The target is a YlxR domain-containing protein from a Chloroflexota bacterium.

Target sequence: MTKSRHIPLRSCIACGLKIPKRQLIRIVNTEQSSVTVDIVGREPGRGAYVCRSPNCWGQVFEKGILDRTFKQRISTKDLEPIRTYYQENVARQDS

Starting antibody Fv, with VH and VL each numbered sequentially: VH: EVKLEESGAELVRPGASVTLSCAASGYTFTDYYMHWVKQPPVGGLEWIGTLDPENGDTAYNQNFKGRATLTADKSSSTAYMELRSLTSEDSAVYYCTRLPVVDDDDDEDYYFDYWGQGTSVTVSS VL: DIQMTQSPSSLSASLGGKVTITCQSSQDVKGKVGWYQHKPGKGPRLLIHYSSRLAPDIPSRFSGSGSGRDYSFSISNLEPEDTATYYCLQLLGSGSTFGAGTKLELK

Predicted structure:
Amino acid sequence: MTKSRHIPLRSCIACGLKIPKRQLIRIVNTEQSSVTVDIVGREPGRGAYVCRSPNCWGQVFEKGILDRTFKQRISTKDLEPIRTYYQENVARQDS
Amino acid sequence: EVKLEESGAELVRPGASVTLSCAASGYTFTDYYMHWVKQPPVGGLEWIGTLDPENGDTAYNQNFKGRATLTADKSSSTAYMELRSLTSEDSAVYYCTRLPVVDDDDDEDYYFDYWGQGTSVTVSS
Amino acid sequence: DIQMTQSPSSLSASLGGKVTITCQSSQDVKGKVGWYQHKPGKGPRLLIHYSSRLAPDIPSRFSGSGSGRDYSFSISNLEPEDTATYYCLQLLGSGSTFGAGTKLELK
Repeated sequence: MTKSRHIPLRSCIACGLKIPKRQLIRIVNTEQSSVTVDIVGREPGRGAYVCRSPNCWGQVFEKGILDRTFKQRISTKDLEPIRTYYQENVARQDS
Repeated sequence: EVKLEESGAELVRPGASVTLSCAASGYTFTDYYMHWVKQPPVGGLEWIGTLDPENGDTAYNQNFKGRATLTADKSSSTAYMELRSLTSEDSAVYYCTRLPVVDDDDDEDYYFDYWGQGTSVTVSS
Repeated sequence: DIQMTQSPSSLSASLGGKVTITCQSSQDVKGKVGWYQHKPGKGPRLLIHYSSRLAPDIPSRFSGSGSGRDYSFSISNLEPEDTATYYCLQLLGSGSTFGAGTKLELK
């Protein structure tokens, strides 16, 4: 049994809230230049973290924050898997 | 002792749904992702999806997206998989298995170390 | 999707001998490959993790190696209990992919 389960803190790219990374959703620009949600947080590539707030996700989709974070242009088509994940898993707050 | 105890065998009709359970004991339930794996009678193992039991986050194999739902109950340390719209192709043994939630640097512990015994699902034609 | 191409699909071998099974991934999986033994009526059993590391309580006659896209698994000094199906598995990210499996029979 490992002695430590220390989970590093990360900042939300929209609001700056610094909390354990497991409580944020990681968006990764993979080594294959694919932008996707990374549930377990270990996909190779540059990561960006977003808290679960609808306001923060709105900013991510509207303000080009990912373009700056990943240092590349992220098209509307490239964002569709991310938008779908948000709509299906984050925006649904009725459980 | 770590134990993943799966629910009993299921006999179901085509078009029905089934919910399988995986009761964990001997460890802190929320320290591990829970994964589900299918073993058809012919062919190899197929990963179904993962669930983070702390926050409910899931990821699915595209072959199961829309038909499988993974959930967990922290108070009972039990993971669940619902399979919907069953066909004879869903007849299989289904396993749960755990994967530690670890730091980015901790590759030594990142593997499926314990598996349930499997739940047989038979979909009658 | 990361594909794991495992070969051969089946093997026949003699007691005391050695066999080697390979897996090739469709992209670099950075050594994050495990090898599992599966027998009917039981859950899979981990043998090797992180391409070459022996799992707890697994005999050293099991071994693994590889990097990048190319991985190998070997069993030496074969025993009757080694009759089983063997799978490679990649664990690079949030998804996982098994190889198609190799059925080992002892003569």

All structures and binding effects here come from building and evaluating computer models, not from measurement.

What happens when the starting design, our first parent, receives VH D31W + VH D57E?

Prediction: The pair is strongly disfavored by the calculation. In the parent, VH Asp31 only grazes target Arg5, while VH Asp57 lies against target Ile39 and forms a salt bridge with target Arg52. The mutant cannot be placed reliably on the target, so its contacts offer no explanation. The parent stays.

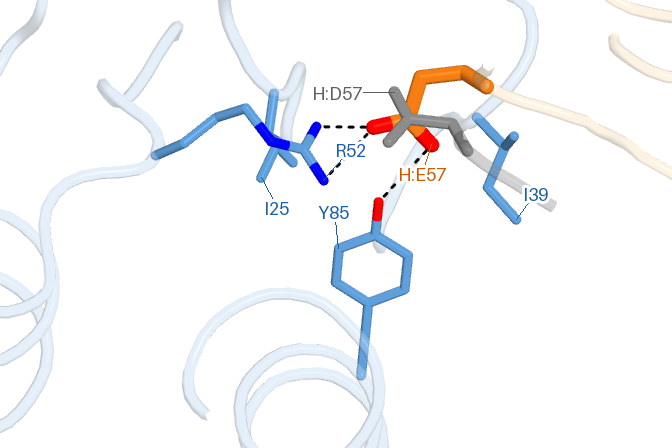
VH D57E near target Ile25, Ile39, Arg52 and Tyr85, with the old side chain gray, the new one orange and target residues blue. Dashes in these pictures mark polar contacts in a single prediction; the description keeps to bonds found in a majority of the models.

How does VH N55F, in CDR-H2, change the interaction?

Prediction: The modelled interaction gets stronger. VH Asn55 hydrogen-bonds to the backbone of target Arg22, whereas phenylalanine rests against target Arg22, Gln23 and Arg52. These polar residues have hydrocarbon stems and flat ends, which probably suit an aromatic ring. This mutant becomes the parent.

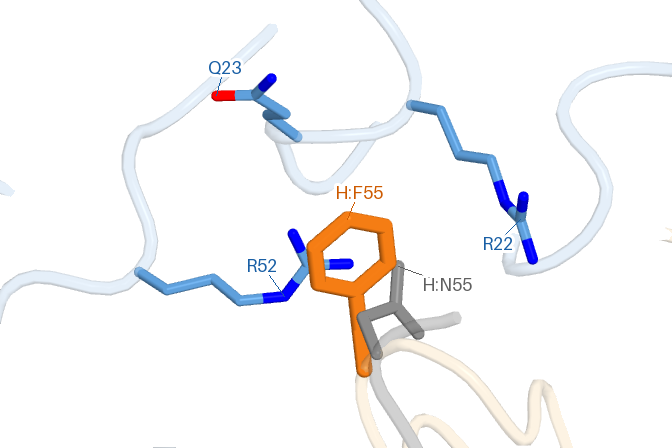
VH N55F beside target Arg22, Gln23 and Arg52.

What comes of VH D109N + VL A55G?

Prediction: The pair is expected to help. VH Asp109 brushes target Lys3 and Arg5, the asparagine makes no lasting contact, and neither residue at VL 55 engages the target. Elsewhere, VH Asp106 gains a backbone hydrogen bond with target Arg42 and VH Asp103 leaves target Pro8. The contacts do not clearly explain the gain, but both mutations are carried forward.

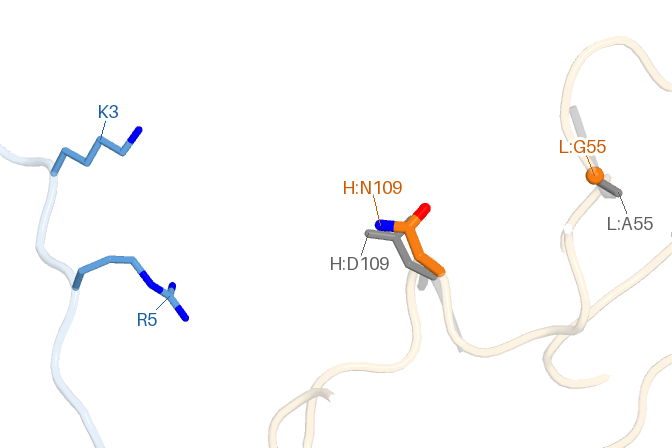
VH D109N + VL A55G, shown with target Lys3 and Arg5.

How does the design fare with VH Y110A + VL K32Y?

Prediction: Predicted affinity is lower, and the parent stays. VH Tyr110 lies against target Arg42, while alanine offers only a backbone hydrogen bond. VL Tyr32 now touches that arginine in place of a like-charged lysine, but VH Asp103 and Asp106 lose their backbone hydrogen bonds to it. The overall hold on the arginine may have loosened.

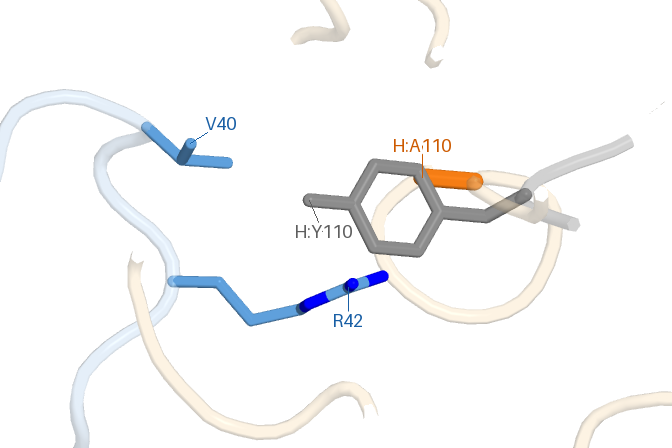
VH Y110A near target Val40 and Arg42.

What about VH Y33H + VH Y110L?

Prediction: This mutant is predicted to be deleterious and is dropped. VH His33 touches target Ile39 and Val40 but lacks the tyrosine's hydrogen bond to the Val40 backbone. VH Leu110 still meets target Arg42, though without a flat aromatic face. Either loss could matter.

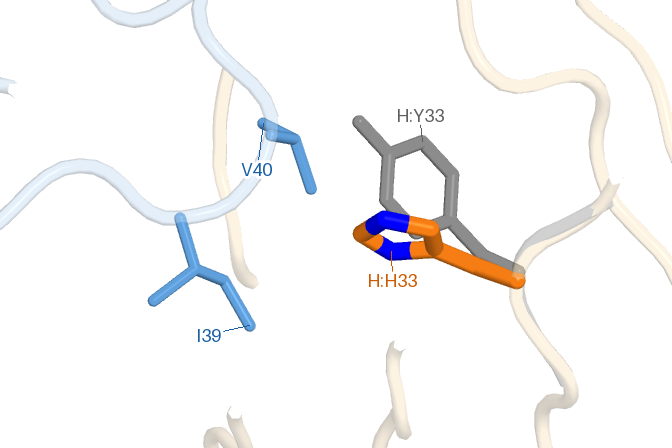
VH Y33H beside target Ile39 and Val40.

What if an aspartate moves along CDR-H2, through VH D52A + VH F55D?

Prediction: The modelled interaction gets much weaker. VH Ala52 gives up the salt bridge to target Arg22. VH Asp55 forms one with target Arg52, but the ring's broad contact disappears. The new charge pair apparently cannot repay these losses, and neither mutation is kept.

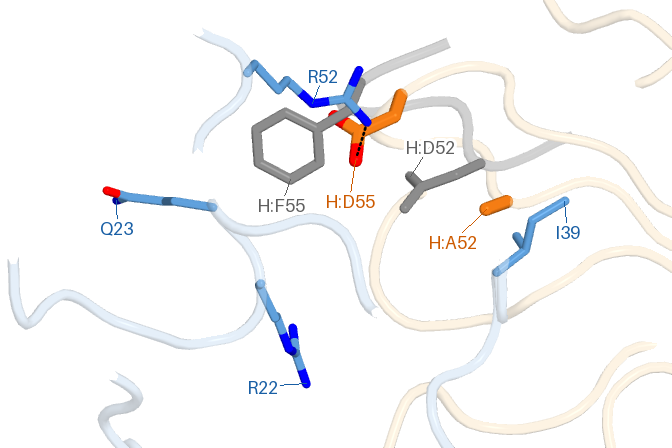
VH D52A + VH F55D among target Arg22, Gln23, Ile39 and Arg52.

What is the effect of VL Q27S + VL G93I?

Prediction: The pair is expected to hurt badly and is discarded. In the parent, VL Gln27 hydrogen-bonds to target Gln32, and VL Gly93 skims target Val40 and Glu43. A branched side chain may not fit where glycine sits, but the mutant yields no dependable structure in which to check this.

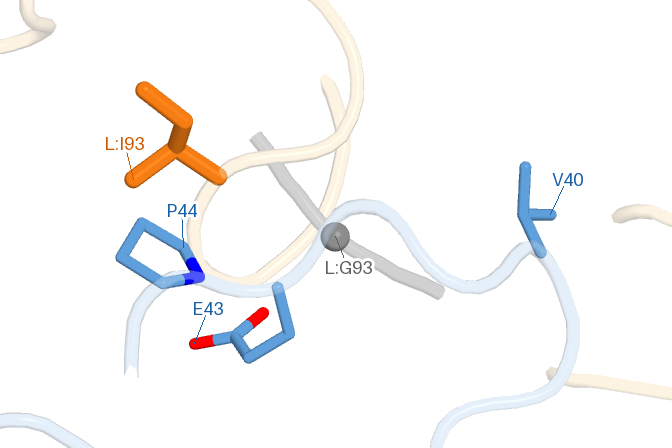
VL G93I near target Val40, Glu43 and Pro44.

How does VH Y33Q do on its own?

Prediction: It is disfavored by the calculation, so tyrosine stays. VH Gln33 still touches target Val40 but no longer hydrogen-bonds to its backbone, and VL Ser94 loses its hydrogen bonds to target Asp38 and Ile39. Histidine misses the same bond to target Val40, suggesting that the reach of tyrosine's hydroxyl matters.

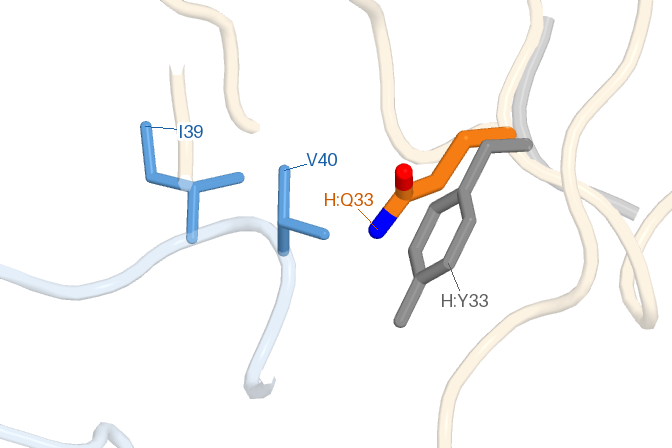
VH Y33Q beside target Ile39 and Val40.

What does VL K32Y do when VH Tyr110 is left in place?

Prediction: Predicted affinity is lower. VL Lys32 sits close to target Arg42, positive charge beside positive charge, and tyrosine replaces this with a hydrogen bond. That looks like a repair, so the contacts do not explain the result. An apparent repulsion is not always worth removing, and the parent keeps its lysine.

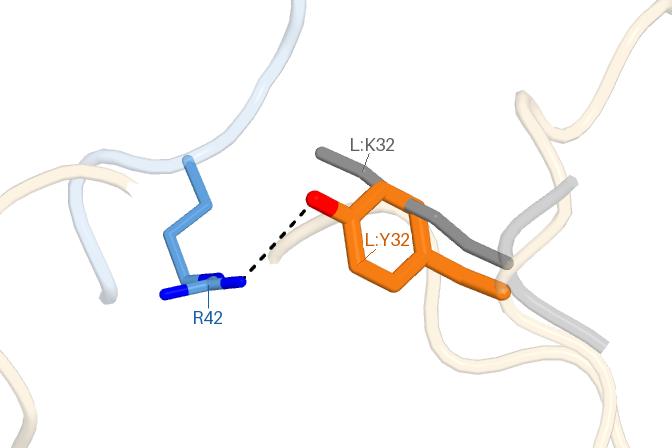
VL K32Y next to target Arg42.

Where does VL Q27S + VL G93D lead?

Prediction: The modelled interaction gets weaker, leaving the parent unchanged. VL Ser27 loses the hydrogen bond to target Gln32, and VL Asp93 presses a negative charge against target Glu43. Both are plausible costs, which this mutant cannot separate.

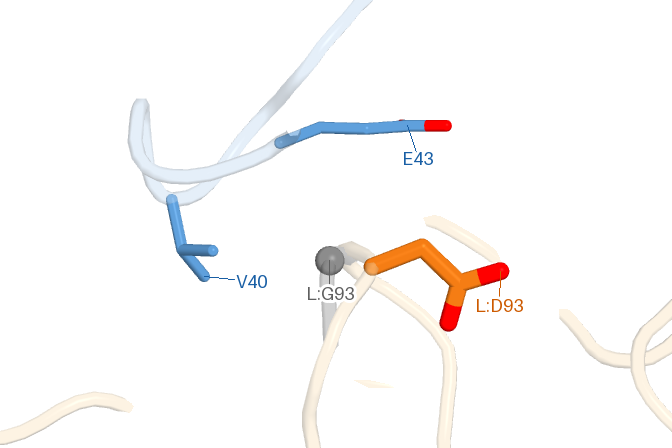
VL G93D near target Val40 and Glu43.

What if that aspartate has a different partner, in VH T58S + VL G93D?

Prediction: The pair is predicted to be about neutral and is not adopted. VL Asp93 again meets target Glu43. Where VH Thr58 only brushes the target, serine makes a backbone hydrogen bond with target Asn89. Either this offsets the aspartate's cost, or that cost is small and VL Q27S accounts for the previous loss.

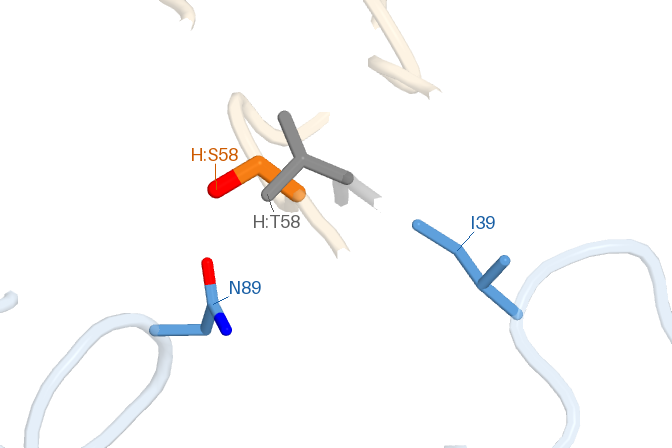
VH T58S beside target Ile39 and Asn89.

How does VH F55N + VH D57H compare with the parent?

Prediction: Predicted affinity is far lower, and the mutant is set aside. VH Asn55 recovers its hydrogen bond to the target Arg22 backbone at the expense of the ring's packing. VH His57 touches target Ile25 and reduces the salt bridge with target Arg52 to a hydrogen bond. Undoing a favorable mutation probably explains part of the drop, and the lost charge may add to it.

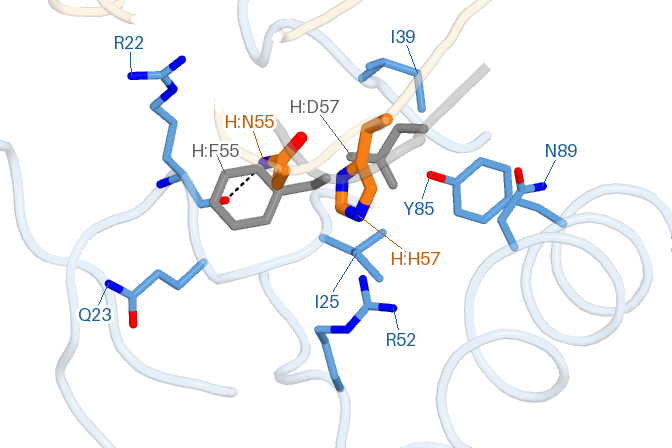
VH F55N + VH D57H among target Arg22, Gln23, Ile25, Ile39 and Arg52.

What happens when two aspartates turn hydrophobic, in VH D57I + VH D103F?

Prediction: The pair is predicted to be deleterious and is not kept. VH Ile57 touches target Ile39 and Arg52 but cannot make the salt bridge or aspartate's hydrogen bond to target Tyr85. VH Phe103 reaches target Pro8, while a backbone hydrogen bond to target Arg42 is lost. Nonpolar contact seems a poor exchange on this basic surface.

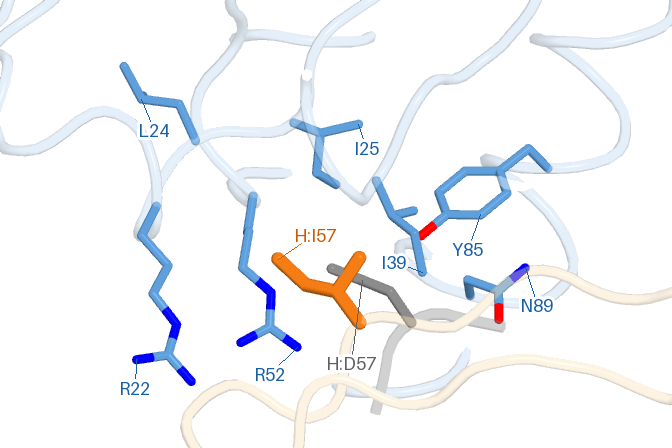
VH D57I with target residues including Ile39, Arg52 and Tyr85.

What does VL K30S + VL L92Y bring?

Prediction: It is expected to hurt, so the parent stands. VL Lys30 pairs with target Glu31 and leans on target Pro44, and serine does neither. VL Tyr92 keeps leucine's contact with that proline and hydrogen-bonds to the glutamate, perhaps too little to replace a salt bridge. The binder also shifts on the target, which blurs the cause.

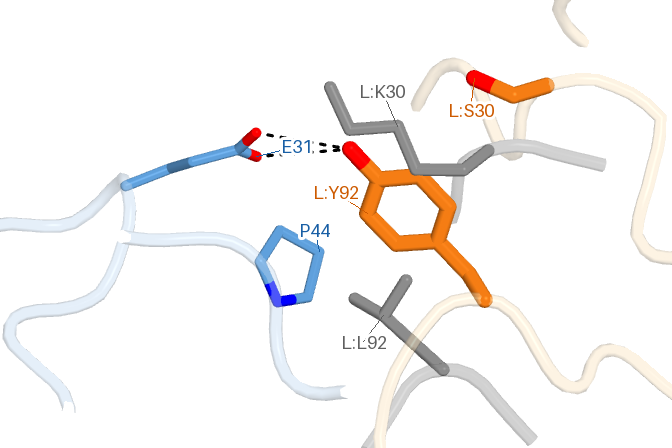
VL K30S + VL L92Y beside target Glu31 and Pro44.

How does the interface respond to VH D52L + VH D107S?

Prediction: The pair is favored by the calculation and becomes the parent. VH Asp52 and Asp107 give up salt bridges to target Arg22 and Arg42, respectively, and their replacements hardly reach the target. However, VH Asp31 now pairs with target Arg22, and VH Tyr33 adds packing against target Ile39 and a hydrogen bond to its backbone. The gain may come from this rearrangement, though neither mutation can be credited alone.

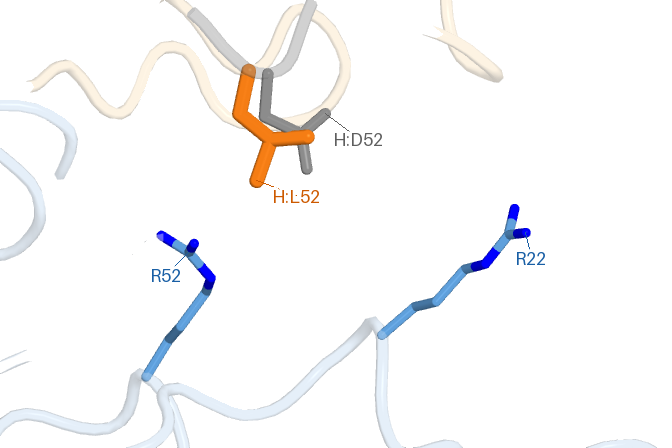
VH D52L near target Arg22 and Arg52.

What follows from VH D31N + VH F55V?

Prediction: The modelled interaction gets weaker, and the parent is retained. Uncharged VH Asn31 loses the salt bridge to target Arg22. VH Val55 still touches target Arg52, but the contact with target Gln23 and a backbone hydrogen bond to target Gln93 are gone. Both the lost charge and the smaller side chain may contribute.

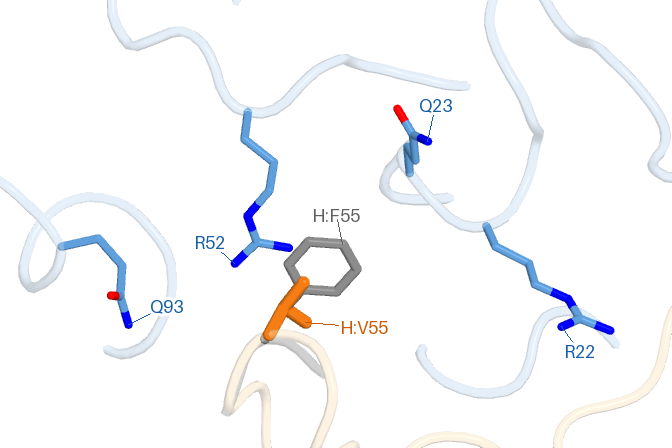
VH F55V among target Arg22, Gln23, Arg52 and Gln93.

The best design overall carries VH D52L + VH N55F + VH D107S + VH D109N + VL A55G. Its predicted binding is far better than that of the start, and its interface is modelled with confidence.

Final sequence: VH: EVKLEESGAELVRPGASVTLSCAASGYTFTDYYMHWVKQPPVGGLEWIGTLLPEFGDTAYNQNFKGRATLTADKSSSTAYMELRSLTSEDSAVYYCTRLPVVDDDDSENYYFDYWGQGTSVTVSS VL: DIQMTQSPSSLSASLGGKVTITCQSSQDVKGKVGWYQHKPGKGPRLLIHYSSRLGPDIPSRFSGSGSGRDYSFSISNLEPEDTATYYCLQLLGSGSTFGAGTKLELK

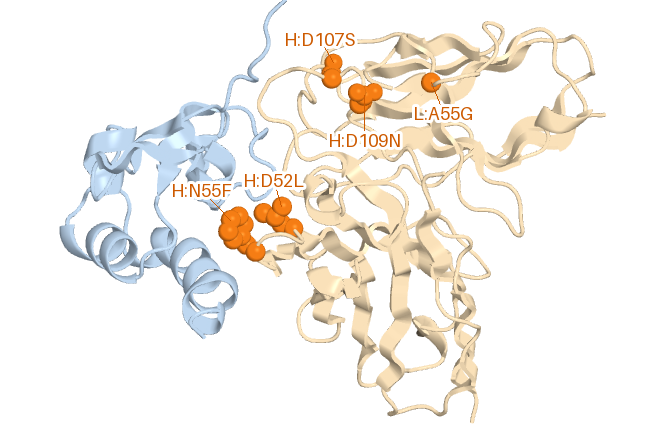
The whole final complex, with the target pale blue, the binder pale orange and side chains that differ from the start as orange spheres.

For this target, the predictions favor a binder that meets its arginines with both aromatic rings and well-placed acids. The clearest case is phenylalanine at VH 55, against target Gln23 and Arg52. Aspartates at VH 31 and 103 pair with target Arg22, VH Asp57 pairs with target Arg52, and VH Tyr110 covers target Arg42, although these positions are only ever mutated alongside others. Not every acid is needed, since leucine at VH 52 and serine at VH 107 are favored together over aspartates.

Along target Asp38 to Val40, the models favor tyrosine at VH 33, which both packs and bonds to the backbone, with VL Ser94 adding hydrogen bonds. VL Lys30 and VH Lys65 complement target Glu31 and Glu88, respectively, and VL Leu92 rests on target Pro44. The calculations argue against glutamine at VH 33 and tyrosine at VL 32. Less directly, from paired mutations, they also discourage shrinking VH Phe55 or Tyr110, replacing VH Asp57, and putting a bulky branched residue at VL 93.